# Substitutions in a nanobody facing a helical HPt domain

A tryptophan near the C-terminus is the most distinctive residue of this site on an HPt domain-containing protein from Rhodobacterales. Around it, helices present a mixture of hydrophobic and charged side chains. All structures and binding effects described here were computed, and none was measured.

Target: MAPVERPAMNTAQIETLCCDLGPNAAEDVVCRAMEELAQRLCIIQRQASAGPQEDMHKGLKALAAIADQIGLCTLSRVAHDVMTCIEYGDRVAEAATLARLTRTGERSLTELWDISAFSL

Starting nanobody: QVQLVESGGGLVQAGGSLRLSCAASGSIDNPFMMGWYRQAPGKQRELVAAIFLGGIIKYADSVKGRFTLSRDNAKNTVYLQMNSLKPEDTAVYYCNVIDAGNYWGQGTQVTVSS

The two are predicted to dock like this:
Amino acid sequence: MAPVERPAMNTAQIETLCCDLGPNAAEDVVCRAMEELAQRLCIIQRQASAGPQEDMHKGLKALAAIADQIGLCTLSRVAHDVMTCIEYGDRVAEAATLARLTRTGERSLTELWDISAFSL
Amino acid sequence: QVQLVESGGGLVQAGGSLRLSCAASGSIDNPFMMGWYRQAPGKQRELVAAIFLGGIIKYADSVKGRFTLSRDNAKNTVYLQMNSLKPEDTAVYYCNVIDAGNYWGQGTQVTVSS
Repeated sequence: MAPVERPAMNTAQIETLCCDLGPNAAEDVVCRAMEELAQRLCIIQRQASAGPQEDMHKGLKALAAIADQIGLCTLSRVAHDVMTCIEYGDRVAEAATLARLTRTGERSLTELWDISAFSL
Repeated sequence: QVQLVESGGGLVQAGGSLRLSCAASGSIDNPFMMGWYRQAPGKQRELVAAIFLGGIIKYADSVKGRFTLSRDNAKNTVYLQMNSLKPEDTAVYYCNVIDAGNYWGQGTQVTVSS
């Protein structure tokens, strides 16, 4: 029996943002976070090819924090898994987990883009 | 580092067609998103259509079936074919590309007369 591997998006987290900030401010936070996450995924891919590992680890930490802010729990977890691979020096696991990060990021952000077009 | 060159806007009668083009130049390698937003006078900017890294294309409900987004990967160019245009489609249309940076075009006016 295969587990459900779909990236989780916690719509309750978005509802909490709306309660805390109001719907307009919450939408702005989510939109900015989505754009930032997309940019950081692209940067991390480039750093994996040619950049210092310290810069990539730093970028992953930031990506995880932004993902947490808007409830993209699976994306945050995969970002932490990459950081662990870097810390252990396991380059094979790092490469595989980076590929998973890219796929998870793509799915999470495209699904959130659909939801951000909510009828307000 | 990245420049967006938009073209294809203009004035057209209702029921007509226009094709918008946005060519991205400079250091772009496999962008996460390329697409179009629009902003009508007195309204907030809204997503019209976007194509994402995995090939998923999203359309605003108001344009589904009338607008078609396509991408020429070799030229880093995205096209918006706008058919069956309505006066409510009148807006400034902005190209948006997200890769390591978040880039916006200067906007092109589309005006649909009754």

Both chains are numbered sequentially, without an antibody numbering scheme. In the starting model, the nanobody's F32, M33, F52 and I98 lay against that tryptophan, target W113. Nanobody K58 and D99 formed salt bridges with target D114 and R46, respectively. Each variant was compared with its parent, the best design up to that point.

## F32W

Carrying F32W in CDR1, the modelled complex appeared far less stable than the parent. The phenylalanine had packed against target A38, E106, L109 and W113, whereas the variant had no reliable binding pose. The larger indole ring may have been hard to accommodate in this particular parent.

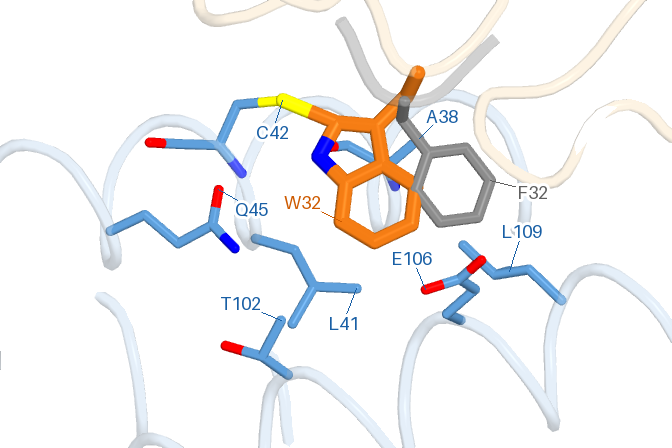
F32W near target A38, E106 and L109, with the old side chain gray, the new one orange and target residues blue. Dashes in these pictures mark polar contacts in a single prediction; some don't hold up in repeat predictions, and the text doesn't count them.

## A100G

Against the parent, A100G in CDR3 was predicted to lose heavily on binding. Glycine kept the backbone hydrogen bond to target Q39 but gave up alanine's contact with target I43. The pose shifted, and nanobody D99 gained a backbone hydrogen bond to target R46. That bond apparently could not offset the missing methyl group or the added flexibility of the loop.

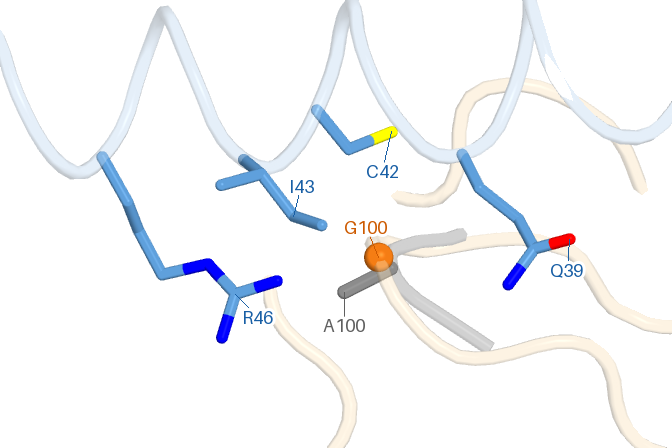
A100G beside target Q39, I43 and R46.

## F32Y and N102R

Predicted affinity fell sharply following F32Y and N102R. The pair added a hydroxyl to the CDR1 ring and replaced the CDR3 asparagine that had hydrogen-bonded to target E35. Arginine can in principle pair with glutamate, but no dependable pose emerged, and the loss could not be assigned to either substitution.

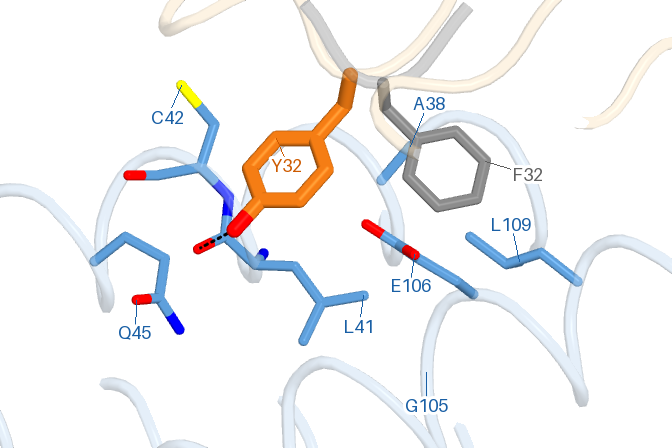
F32Y among target A38, L41, E106 and L109.

## D99W and N102K

With D99W and N102K in CDR3, the computed complex looked much less stable than the parent. Tryptophan removed the charge that had paired with target R46, while lysine replaced the amide bonded to target E35. The variant could not be placed with confidence, and either change might have been responsible.

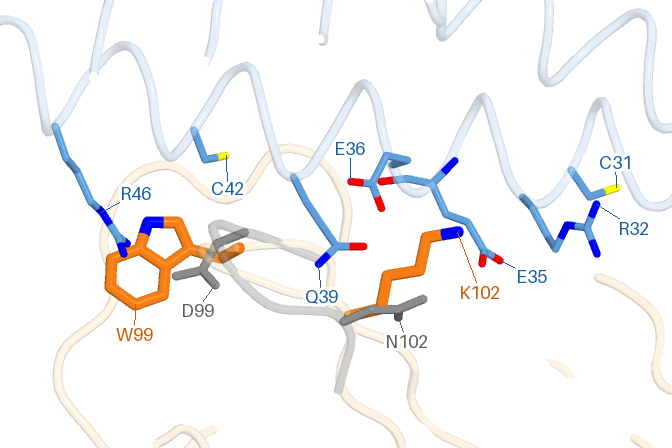
D99W and N102K laid onto the parent's pose, near target E35 and R46.

## I98M

I98M in CDR3 was expected to bind far more weakly than the parent. Isoleucine had rested against target E35, A38 and W113, and the methionine variant found no convincing pose. Since both residues are hydrophobic and similar in volume, shape probably mattered: isoleucine branches close to the backbone, while methionine is long and flexible.

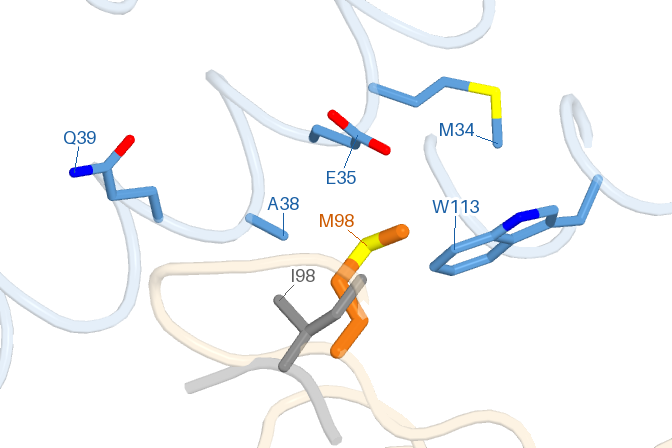
I98M beside target E35, A38 and W113.

## M34T and L53Y

Computed affinity increased following M34T in CDR1 and L53Y in CDR2, and this variant became the parent. Nanobody position 34 had no steady target contact before or after. At position 53, leucine had touched target E106, whereas tyrosine lay against target T102. The pose shifted, bringing nanobody F32 onto target L41, C42 and T102.

The gain plausibly came from this fuller seating of the CDR1 ring. Neither substitution was tested alone, however, and threonine could have acted indirectly through the nanobody's own structure.

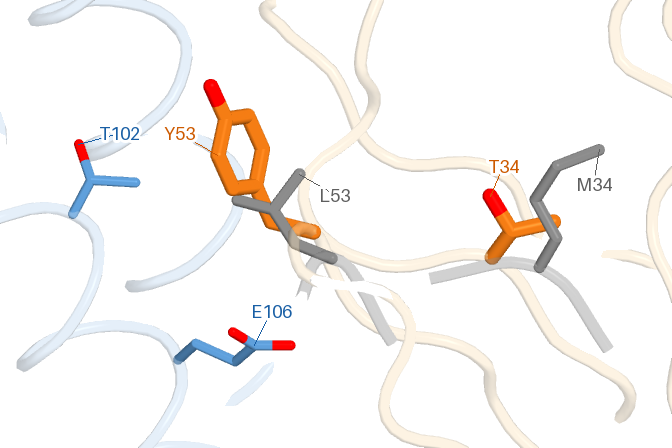
L53Y and M34T, shown with target T102 and E106.

## F52E and D99S

Bearing F52E in CDR2 and D99S in CDR3, the modelled complex appeared far less stable than the new parent. The F52 ring had covered target M34, E106, L109, T110 and W113. Glutamate brought a charge to that largely nonpolar patch, while serine removed the salt bridge to target R46. No credible pose remained to distinguish the two effects.

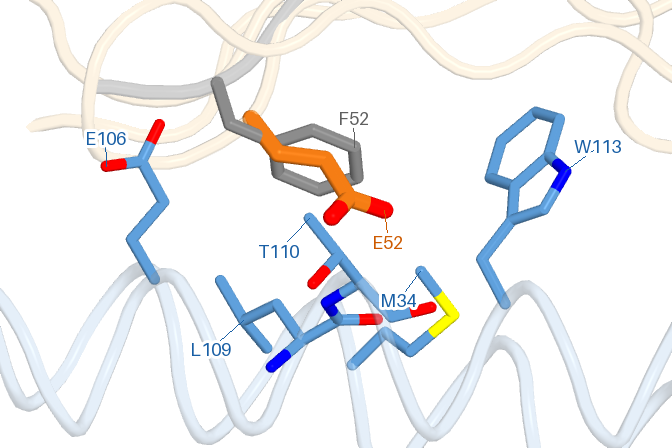
F52E laid onto the parent's pose, facing target M34, L109, T110 and W113.

## I98Y

Against the parent, I98Y was predicted to lose by a wide margin. Isoleucine had packed on target E35, A38 and Q39. Tyrosine kept the first two and hydrogen-bonded to E35, but left Q39. Elsewhere, nanobody F32 reached target Q45 and nanobody M33 reached target E35, while framework L47 lost target M34. The contacts alone did not explain so large a loss, although a poor fit for the bulky ring was plausible.

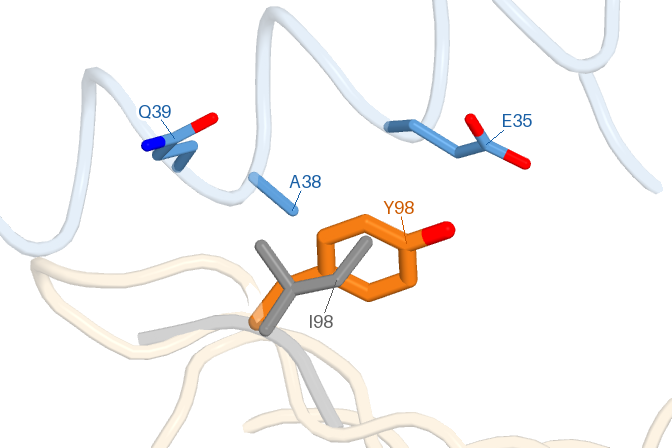
I98Y beside target E35, A38 and Q39.

## Y53R and I98Y

Expected affinity dropped steeply following Y53R and I98Y. A flexible cation replaced the ring lying on target T102, tyrosine again replaced the CDR3 isoleucine, and the pose became uncertain. Because I98Y had already fared badly alone, this variant said little about arginine at position 53.

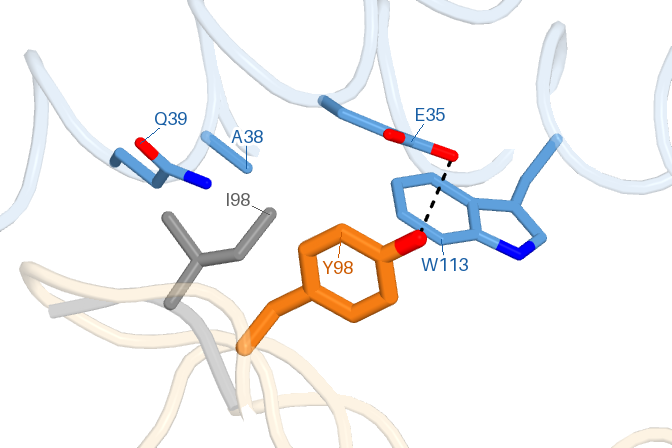
I98Y with target E35, A38, Q39 and W113.

## F32Y

Carrying F32Y alone, the computed complex appeared about as stable as the parent, which was retained. Tyrosine preserved packing on target A38, L41, C42, G105, E106 and L109. It traded packing on target T102 for hydrogen bonds to the backbone of T102 and E106, while nanobody L47 lost target M34. The new bonds may merely have repaid the cost of taking a hydroxyl out of water.

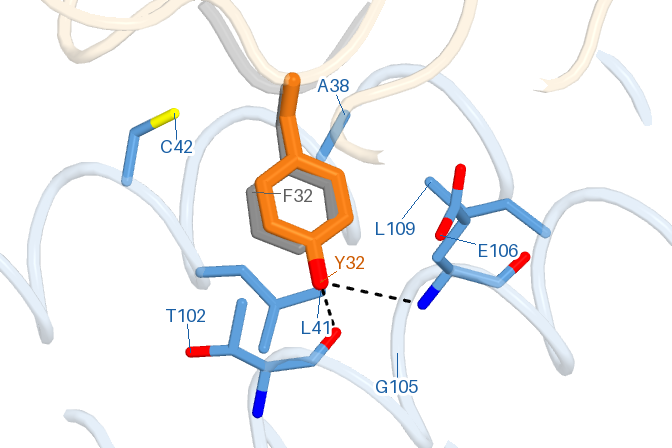
F32Y among target A38, L41, T102, E106 and L109.

## D99Y

D99Y was predicted to bind much less well than the parent. The aspartate's salt bridge to target R46 was no longer possible, and no trustworthy pose was found. As a single substitution, it showed that this position mattered in its own right, probably through charge pairing, though the ring's bulk may also have interfered.

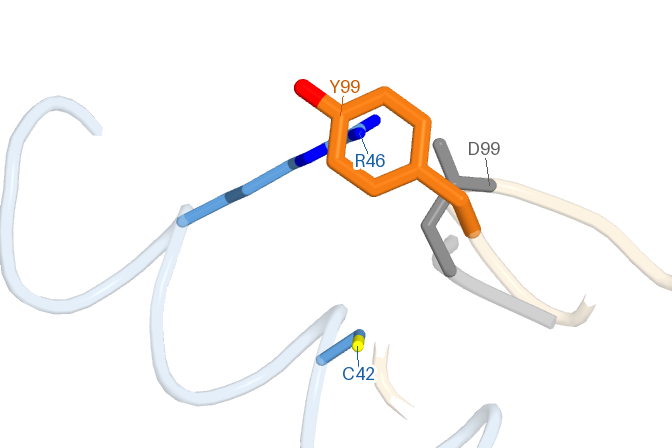
D99Y laid onto the parent's pose, near target C42 and R46.

## Y59Q and D99P

Modelled affinity decreased greatly following Y59Q in CDR2 and D99P in CDR3. Y59 had made a backbone hydrogen bond to target W113, which glutamine could in principle retain. Proline removed the partner of target R46 and constrained the loop. The variant lacked a reliable pose, like the earlier ones without D99, but a contribution from Y59Q could not be excluded.

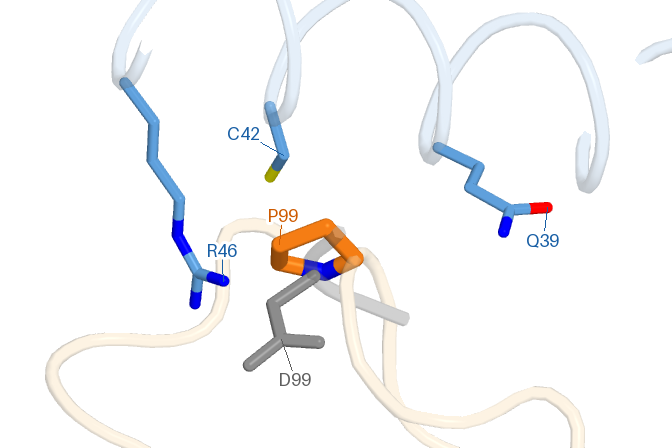
D99P laid onto the parent's pose, near target Q39, C42 and R46.

## F52V

With F52V, the predicted complex was far less stable than the parent and had no well-defined pose. Valine is hydrophobic, but it was probably too short to span the surface that phenylalanine had covered, from target M34 to L109, T110 and W113.

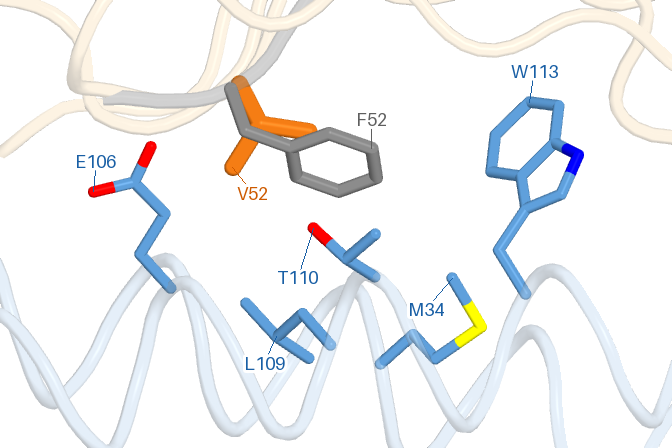
F52V facing target M34, L109, T110 and W113.

## F52Y

Against the parent, F52Y was expected to lose badly on binding. The ring was preserved, yet the variant could not be positioned reliably. The patch around target M34, L109 and W113 may have offered neither room nor a partner for a hydroxyl. The same small addition had been tolerated at nanobody position 32, where the target's backbone supplied hydrogen bonds.

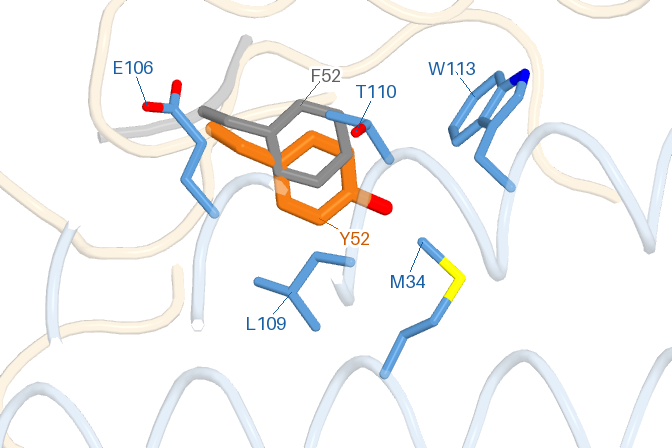
F52Y laid onto the parent's pose, near target M34, L109 and W113.

## F52E

Predicted affinity fell steeply following F52E alone, again without a dependable pose. Glutamate lacked the ring's broad nonpolar face and would have placed a negative charge near target E106. This substitution was enough to account for the earlier result with F52E and D99S, leaving the effect of serine unknown.

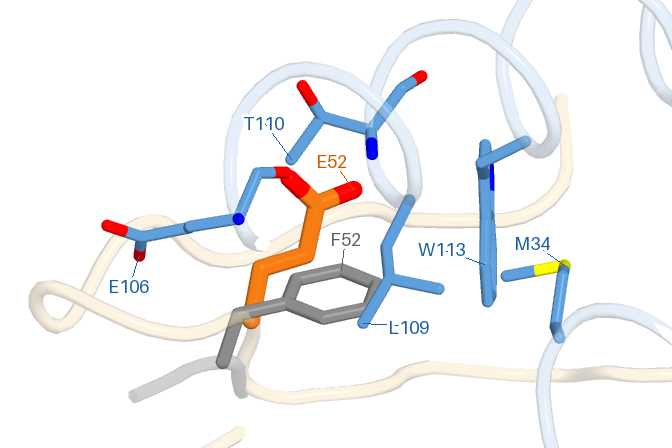
F52E laid onto the parent's pose, near target M34, E106, L109 and W113.

## N102T

Carrying N102T, the modelled complex appeared much less stable than the parent. Asparagine had hydrogen-bonded to target E35, whereas threonine only grazed target Q39. Nanobody F32 also lost contact with target G105. Threonine can donate a hydrogen bond, but its shorter side chain probably could not deliver one to the glutamate.

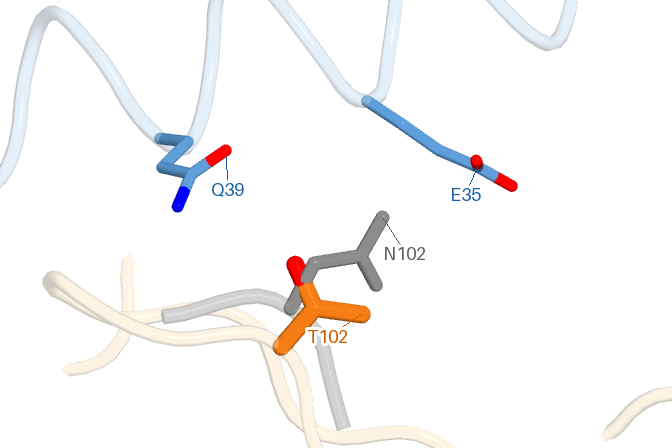
N102T near target E35 and Q39.

## F32M and A100V

F32M with A100V was predicted to bind better than the parent, and the pair was carried forward. Methionine kept target A38, L41 and L109 but gave up the ring's contacts with C42, T102, G105 and E106. Valine preserved the backbone hydrogen bond to target Q39 and extended alanine's packing on target R46 to include C42 and I43.

A larger nonpolar side chain plausibly suited position 100, consistent with the loss seen for glycine. The two substitutions were not separated, so the gain belonged to the pair.

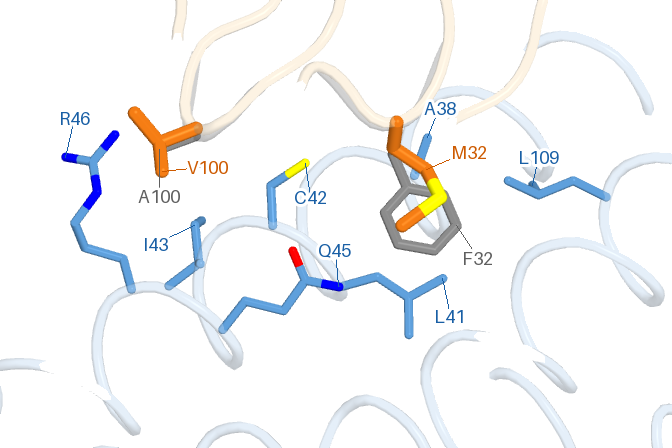
F32M and A100V with target A38, L41, C42, I43, R46 and L109.

## M32W

Computed affinity increased following M32W, and this variant became the parent. Tryptophan retained methionine's contacts with target A38, L41 and L109, added C42, Q45, T102, G105 and E106, and hydrogen-bonded to Q45. Nanobody Y53 also gained a hydrogen bond to target Q45, D29 a backbone hydrogen bond to target R46, and F52 a contact with target W113. Nanobody F52 and G54 lost their contacts with target E106.

The indole seemed to fill the space between the helices more completely than methionine. Tryptophan had fared very poorly here in the starting design, so its value depended on the intervening M34T, L53Y and A100V. The pose shift that accompanied the first two may have made room for it.

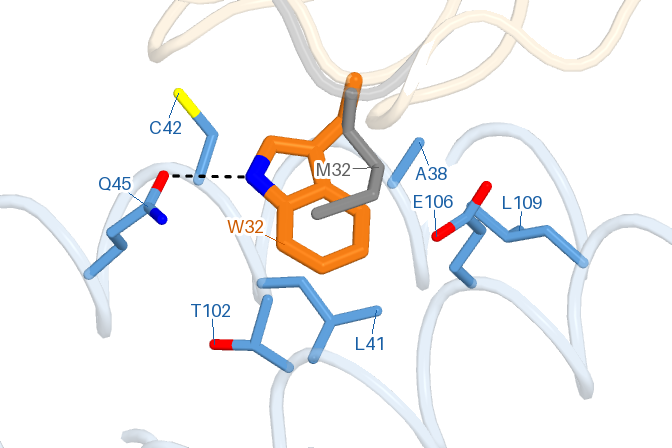
M32W among target A38, L41, C42, Q45, T102 and L109.

## G101D

With G101D in CDR3, the predicted complex appeared less stable than the parent, which was kept. Glycine and aspartate both merely brushed target Q39, so the contacts did not explain the loss. The loop may have needed glycine's backbone freedom, or the added charge may have been unwelcome.

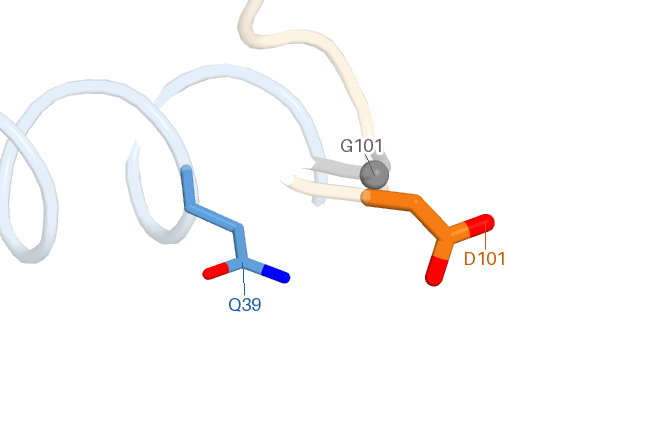
G101D beside target Q39.

## The resulting design

The best design overall was the M32W variant, which differed from the start by F32W, M34T, L53Y and A100V. It was predicted to bind far better than the starting nanobody, with a confidently modelled interface.

Final nanobody: QVQLVESGGGLVQAGGSLRLSCAASGSIDNPWMTGWYRQAPGKQRELVAAIFYGGIIKYADSVKGRFTLSRDNAKNTVYLQMNSLKPEDTAVYYCNVIDVGNYWGQGTQVTVSS

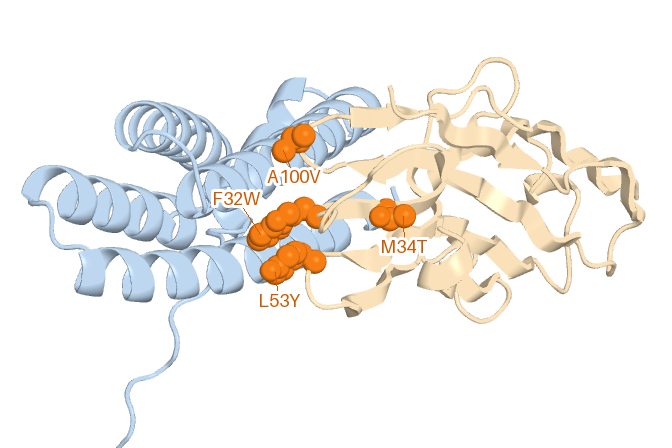
The whole final complex, with the target pale blue, the nanobody pale orange and side chains that differ from the start as orange spheres.

## What the predictions favored at this site

The predictions favored two aromatic anchors. Nanobody position 32 did best as tryptophan, lying among target A38, L41, C42 and L109 and hydrogen-bonding to Q45, but only in the later background that included T34, Y53 and V100. Position 52 needed phenylalanine against target M34, L109, T110 and W113, where smaller, hydroxylated and acidic replacements all fared poorly. Around these anchors, nanobody Y53 met target Q45 and T102, framework L47 lay against target C31, M34 and W113, and K58 paired with target D114.

In CDR3, the models favored compact, branched hydrophobes: I98 against target E35, A38 and Q39, and V100 against target C42, I43 and R46. They also favored keeping nanobody D99, G101 and N102. None of these three was a prominent contact in the final model, where nanobody D29 paired with target R46 and Y37 with target E35, so the case for D99 and N102 rested on earlier parents.

The predictions argued against methionine or tyrosine at position 98, glycine at 100, aspartate at 101, and replacing the polar residues at 99 and 102. An added hydrogen bond was no guarantee of improvement, and the stronger designs were those in which nonpolar side chains appeared to fit the helical surface more closely.